Student: The target is a DUF1858 domain-containing protein: MKITKDMTLGEVMEKYPETVYVFMKHGLRCFGCFIAMMETIEQGAKAHGIDLESLLKELNEVVEGKK

The starting binder is a nanobody, numbered sequentially rather than by an antibody scheme: QVQLVESGGGLVQAGDSLRLSCAASGRISSSYNSGWFRQALGKEREFVAVIISKNDNAYYTDSVKGRFTISRDNAKNTVYLQMNSLKPEDTAVYYCARWGVSRDSYTGELIFDGYWGQGTQVTVSS

Modelled complex:
Amino acid sequence: MKITKDMTLGEVMEKYPETVYVFMKHGLRCFGCFIAMMETIEQGAKAHGIDLESLLKELNEVVEGKK
Amino acid sequence: QVQLVESGGGLVQAGDSLRLSCAASGRISSSYNSGWFRQALGKEREFVAVIISKNDNAYYTDSVKGRFTISRDNAKNTVYLQMNSLKPEDTAVYYCARWGVSRDSYTGELIFDGYWGQGTQVTVSS
């Protein structure tokens, strides 16, 4: 699994820019919010009421070339 | 410094097409991603489309799939949104956004940098 809950949103977007679509789809669309980019995936999911398991599954599917 | 300028909005009838353009004035890295968002009266701004600079793959919110196409012209530093089969529920102010992630060469820390346009009104009458 390339993306884990402990990675920050910023690190994921730097390494895997294609994942930005997944975050936007779930309502994580504040590009001027520096604090949001320092959050871990787990923290961001909790703050926005997003199911962590589903989010991680979708993120890893995108980066592994799956749907 | 850097300004994003949208154009192409207007008043059209259901079923019509419009093409929005978003030109950047000033320097902005070709590695920045580009996207379109919209905000209808009384609603929150919502995601419409994004194009990833690294591979030119595009992604869309479900309500516009098959009708809208995002594209870009790197030579003109411009991003487009082709909107076909417009519906009254597409009525909104459309904003373009461009953003990038880089490392600060001085500190080595991740930096997010992003710009919003001022928006262009699209109104679709029945």

Tutor: All structures and changes in binding here are predictions, not measurements.

Student: Binder Leu110, in CDR3, rests against target Gly10, Glu11 and Glu14. In which direction does L110K push binding?

Tutor: Sharply downward, in the prediction, so Leu110 stays. The candidate cannot be placed reliably on the target. Lysine looks attractive beside glutamates, but this spot probably needs leucine's nonpolar bulk against the helix more than an opposite charge.

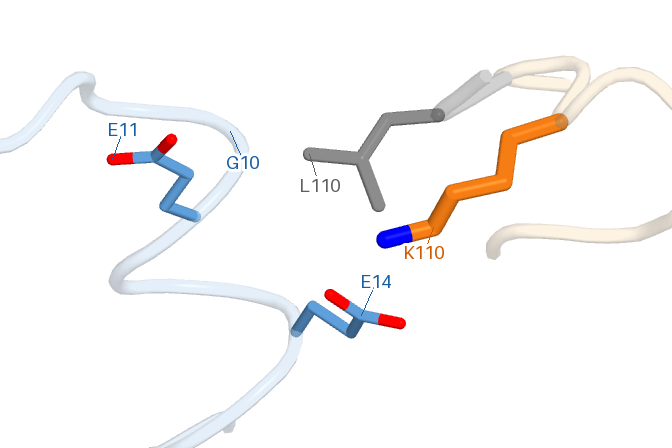
L110K laid onto the parent's pose, with the old side chain gray, the new one orange, and target Gly10, Glu11 and Glu14 blue. Only one of the repeated predictions is pictured each time, with dashes for its possible hydrogen bonds; the text goes by what most predictions agree on, which may be fewer bonds.

Student: Gly114, also in CDR3, has no consistent target contact. Is G114D worth synthesizing for tighter binding?

Tutor: Probably not; predicted binding looks unchanged. Aspartate hydrogen-bonds to the backbone of target Gly32, and binder Phe47 gains contact with target Lys25. The cost of stripping water from a carboxylate may cancel those gains. The parent sequence is retained.

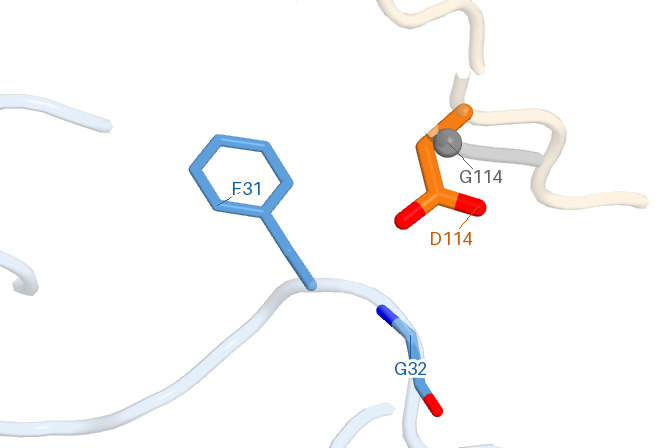
G114D beside target Phe31 and Gly32.

Student: In CDR2, Lys54 touches target Pro17, and Tyr59 lies against target Tyr21. Do K54R and Y59F together make a weaker binder?

Tutor: Yes, a weaker one is predicted, and neither mutation is kept. Both are conservative, preserving a positive charge and an aromatic ring respectively. With no dependable model of the complex, this pair alone cannot show which is responsible.

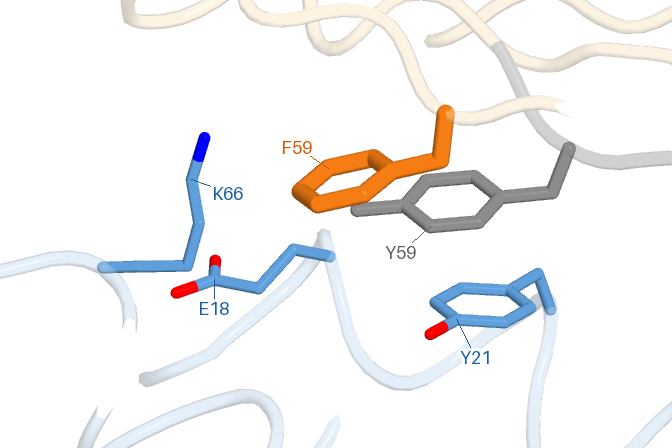
Y59F with target Glu18, Tyr21 and Lys66.

Student: Val50 in CDR2 also touches target Tyr21, while Phe112 in CDR3 meets target Met37. Is V50S with F112Y an upgrade?

Tutor: No, a predicted downgrade, so the parent sequence stands. No trustworthy binding geometry emerges. Each mutation puts a hydroxyl into a nonpolar contact, which could be costly, but their effects cannot be separated.

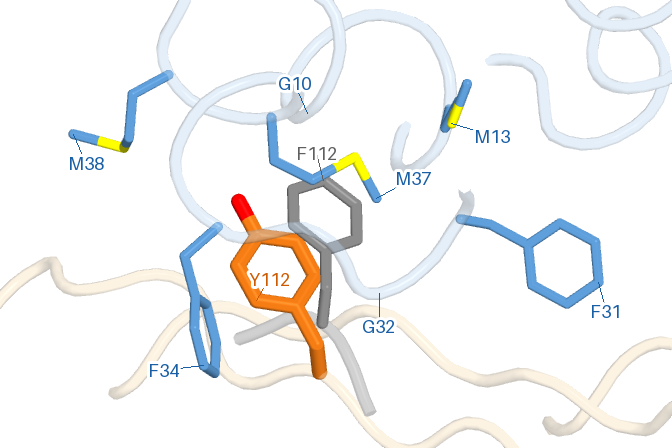
F112Y among target residues including Met13, Phe31, Phe34 and Met37.

Student: Which way does Y59F alone push binding, given that binder tyrosine's contact with target Tyr21?

Tutor: Downward, by the prediction, and it is dropped. The placement is again uncertain, so contacts cannot explain the loss. Removing the hydroxyl is enough to hurt this parent even without K54R.

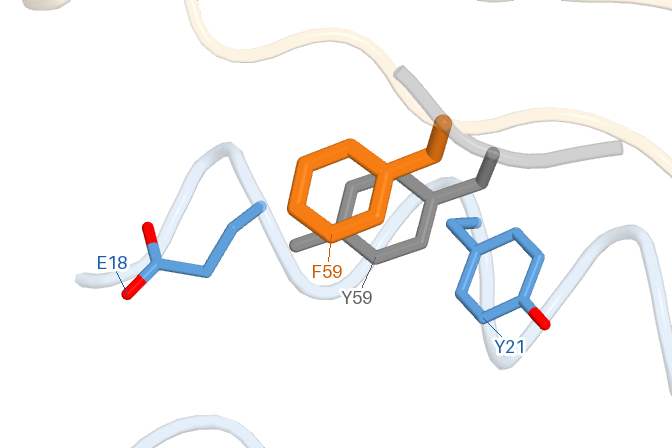
Y59F near target Glu18 and Tyr21.

Student: Trp99 in CDR3 sits against target Val20, Met24 and Phe31. Is the W99F candidate worth making?

Tutor: Yes, likely worth it: predicted binding improves, and this becomes the parent sequence. Phenylalanine reaches the same hydrophobic residues, and binder Asn55 gains a hydrogen bond to target Glu18. The smaller ring may fit this patch more comfortably and let its neighbours settle in.

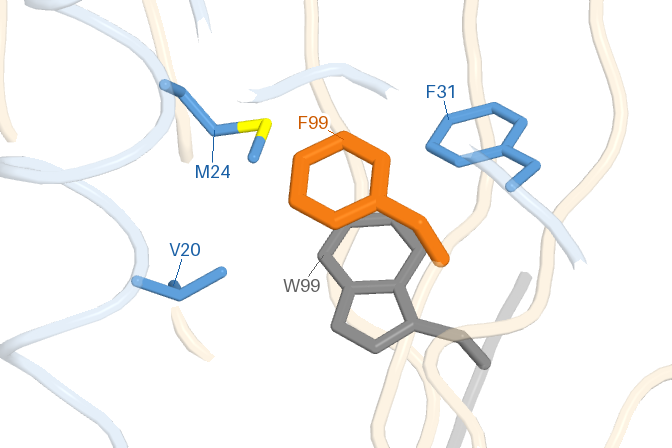
W99F against target Val20, Met24 and Phe31.

Student: Binder Phe112 now contacts target Met13, Val20, Met24, Phe31 and Met37, with a backbone-to-backbone hydrogen bond to target Gly32. Does F112H weaken binding?

Tutor: Yes, the computed binding is far weaker, so Phe112 remains. The candidate has no well-defined pose. Histidine is aromatic but smaller and much more polar, probably a poor match for this greasy, methionine-rich surface.

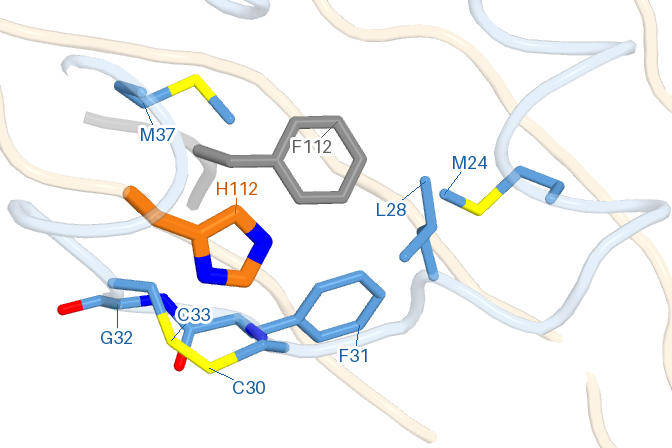
F112H laid onto the parent's pose, with target residues including Met24, Phe31, Gly32 and Met37.

Student: Asn33 in CDR1 only grazes target Val20. Is N33Q an upgrade?

Tutor: Yes, a predicted upgrade, and it joins W99F in the parent sequence. Glutamine brushes target Pro17 and Val20. Binder Glu109 gains contact with target Phe34, while binder Asn55 loses its bond to target Glu18. Extra reach may help, though such light contacts do not really explain the gain.

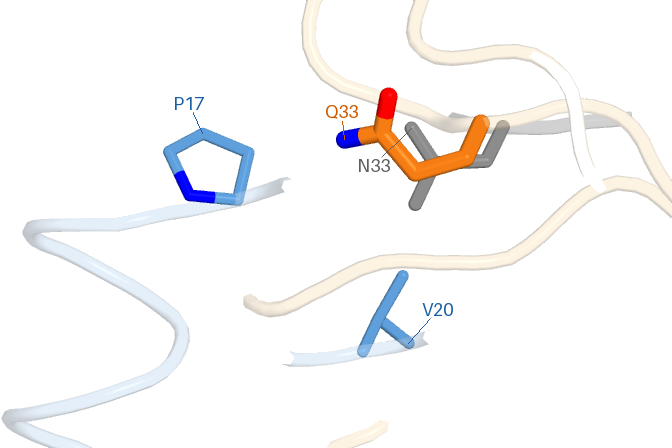
N33Q beside target Pro17 and Val20.

Student: Ile52 in CDR2 touches target Pro17 and Glu18, and the patch around binder Phe112 now includes target Leu28. Where do I52V and F112E together push binding?

Tutor: Steeply downward in the prediction, and both are discarded. Val52 keeps only target Glu18. Glu112 gives up the hydrophobic patch for a salt bridge with target Arg29, whose hydrogen bond to the backbone of binder Arg45 disappears. Bringing a charge to a nonpolar site is the likelier culprit, although I52V is not isolated.

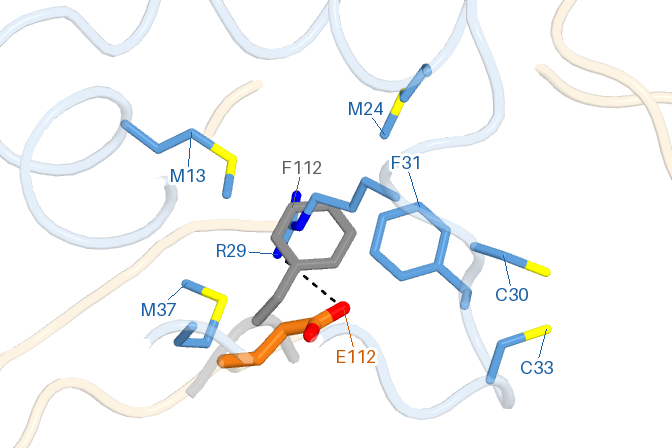
F112E with target residues including Met24, Arg29, Phe31 and Met37.

Student: F112V keeps the binder nonpolar at that same patch. Is it worth synthesizing?

Tutor: No, it is expected to bind worse, and the parent sequence stays. Valine reaches only target Met37, and the backbone bond to target Gly32 is gone. Hydrophobicity alone seems insufficient: a short, branched side chain cannot span the surface that a phenyl ring covers.

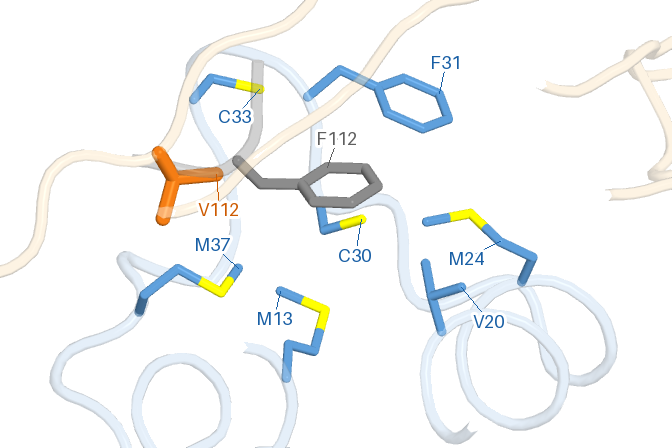
F112V with target residues including Met13, Val20, Met24, Phe31 and Met37.

Student: Tyr115 in CDR3 makes only glancing contact with target Phe31. Does Y115H make this a weaker binder?

Tutor: Not weaker, just about equivalent in the prediction, and it is not carried forward. Histidine makes no persistent target contact, which suggests the tyrosine has little interaction to lose.

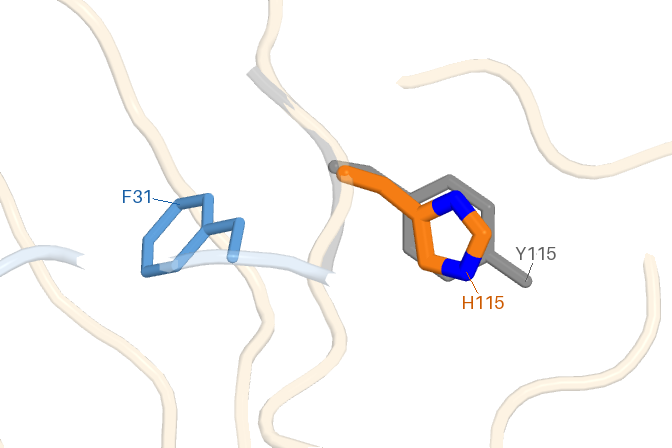
Y115H near target Phe31.

Student: In the current parent, binder Tyr59 lies against target Glu18, Tyr21 and Val62. Is Y59F an upgrade here?

Tutor: No, more of a predicted sidegrade, so it is not adopted. Phenylalanine preserves those contacts and adds target Lys67, while binder Asn55 regains its bond to target Glu18. The same mutation hurts the starting design, so the hydroxyl's value apparently depends on the surrounding interface.

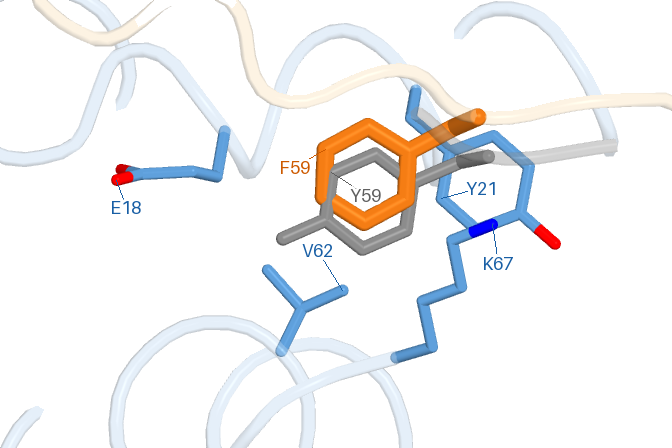
Y59F with target Glu18, Tyr21, Val62 and Lys67.

Student: Binder Tyr59 has those same neighbours, and binder Gly114 now skims target Phe31. In which direction do Y59D and G114Y push binding?

Tutor: Upward, the prediction says, and both enter the parent sequence. The binder shifts on the target. Asp59 hydrogen-bonds to target Tyr21 and forms salt bridges with target Lys25 and Lys67, though it also sits near the like charge of target Glu58. Tyr114 still only skims target Phe31.

Binder Gln33 now hydrogen-bonds to the backbone of target Glu18 and Tyr21, while some contacts vanish, including that of binder Phe99 with target Phe31. The new polar network plausibly outweighs the losses, but neither mutation can be credited alone.

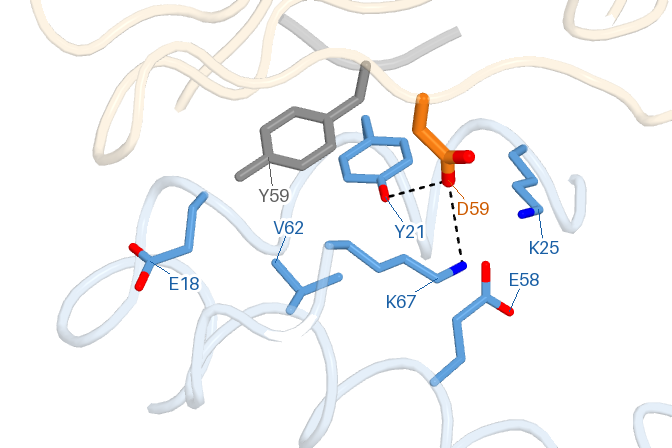
Y59D among target Glu18, Tyr21, Lys25, Glu58, Val62 and Lys67.

Student: Binder Phe99 now rests on target Val20, Tyr21 and Met24. Is the reversal, F99W, worth making?

Tutor: No, it is predicted to bind worse, so Phe99 stays. Tryptophan touches the same residues, but binder Phe112 and Trp116 both lose target Met24. The larger ring probably keeps these neighbours from seating, consistent with the earlier gain from W99F.

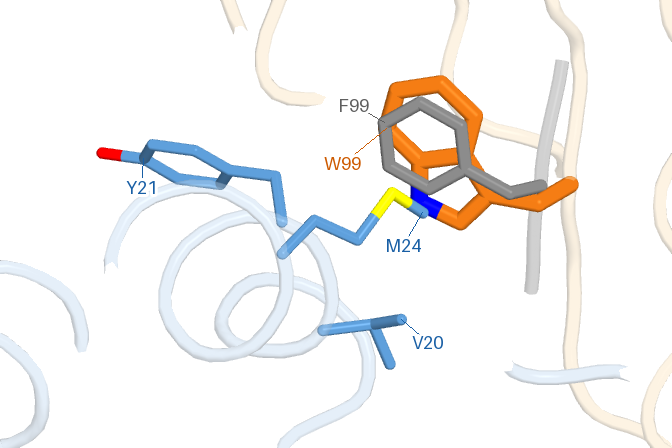
F99W against target Val20, Tyr21 and Met24.

Student: Gly100 in CDR3 is just within reach of target Val20. Does G100L weaken the binder?

Tutor: Yes, modelled binding is weaker, and glycine is retained. Leucine merely brushes target Pro17, although binder Val101 gains target Val20 and Met37. These contacts do not account for the loss; perhaps the loop needs glycine's backbone freedom.

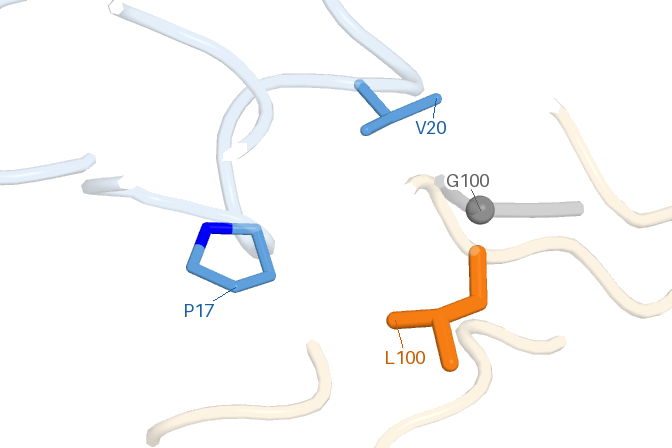
G100L beside target Pro17 and Val20.

Student: Ser31 in CDR1 has no stable target contact. Is S31T an upgrade when paired with G100T, at that same glycine near target Val20?

Tutor: No, a computed downgrade, and neither is kept. Neither threonine holds a target contact, though binder Val101 again gains target Val20. A preference for glycine would fit both candidates at position 100, but S31T may contribute here.

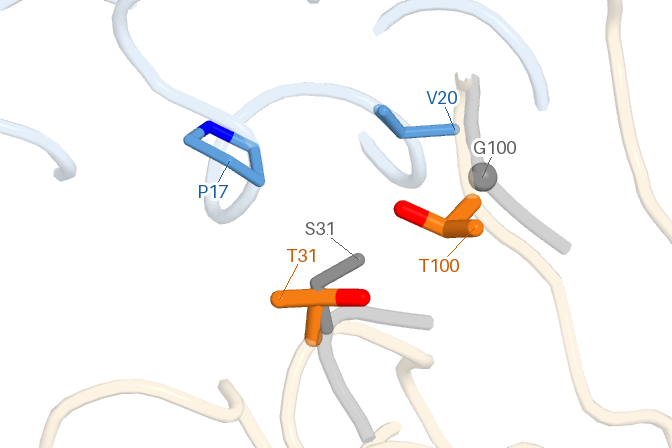
G100T and S31T with target Pro17 and Val20.

Student: Binder Val50 touches target Tyr21, and binder Phe112 now meets target Val20, Met24 and Phe31. Which way do V50Y and F112M move binding?

Tutor: Far downward, as predicted here, leaving the parent sequence unchanged. Tyr50 still touches target Tyr21, while Met112 meets target Met13, Met24 and Met37. Some contacts appear elsewhere, but binder Gln33 loses its bonds to the target backbone and binder Phe37 loses target Met24. Crowding at position 50, loss of the ring at 112, or both could be responsible.

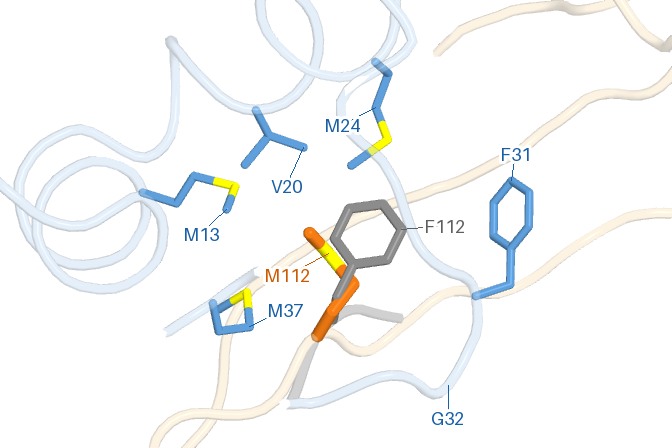
F112M with target Met13, Val20, Met24, Phe31, Gly32 and Met37.

Student: F112A removes the binder ring that meets target Val20, Met24 and Phe31. Is it worth synthesizing?

Tutor: No, its predicted binding is worse, and Phe112 stays. Alanine touches target Phe31 and Met37 but misses Val20 and Met24. A methyl group probably leaves too much of the patch uncovered.

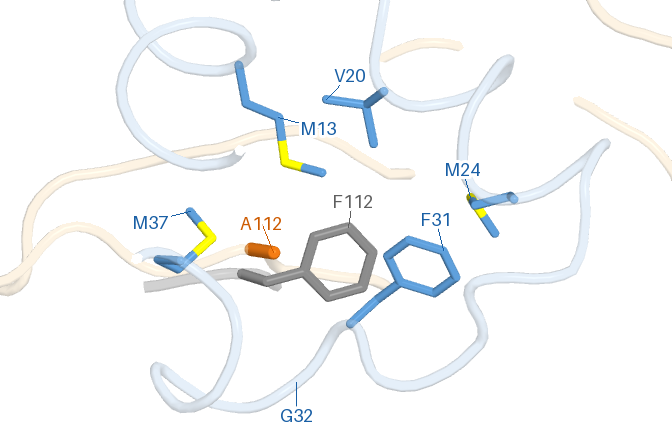
F112A with target Met13, Val20, Met24, Phe31, Gly32 and Met37.

Student: Which design is best overall?

Tutor: The one carrying N33Q, Y59D, W99F and G114Y. It is predicted to bind far better than the start, with moderate confidence in the modelled interface. Its sequence is: QVQLVESGGGLVQAGDSLRLSCAASGRISSSYQSGWFRQALGKEREFVAVIISKNDNADYTDSVKGRFTISRDNAKNTVYLQMNSLKPEDTAVYYCARFGVSRDSYTGELIFDYYWGQGTQVTVSS

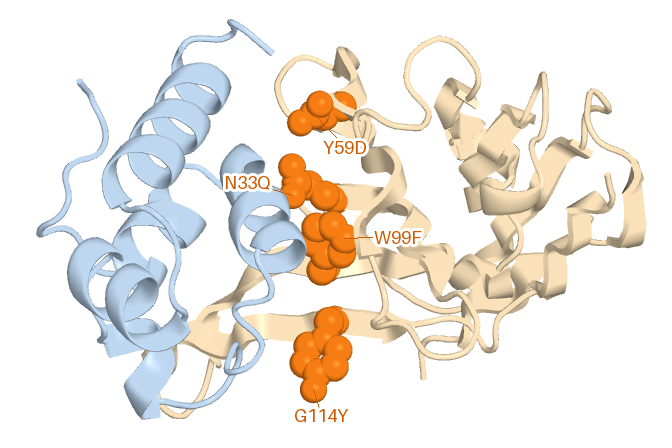
The whole final complex, with the target pale blue, the binder pale orange and side chains that differ from the start as orange spheres.

Student: What does this target want from a binder?

Tutor: The predictions favor a closely fitted hydrophobic centre. Binder Phe99 and Phe112 together cover target Val20, Tyr21, Met24 and Phe31, with framework Phe37 and Trp116 also on target Met24. Phenylalanine beats tryptophan at 99, and every candidate replacing it at 112 fares worse. Binder Leu110 supplies nonpolar contact near target Gly10, Glu14 and Met37, while binder Phe47, Val50 and Ile52 gather around target Tyr21.

Around that centre, they favor well-placed polar groups: binder Gln33 reaching the target backbone, and Asp59, introduced together with Tyr114, facing target Lys25 and Lys67. Binder Arg103 pairs with target Glu14, though no mutation tests it.

They disfavor lysine at 110, smaller or polar side chains at 112, and replacing Gly100. Changing Val50 also looks risky, though that evidence comes only from paired mutations.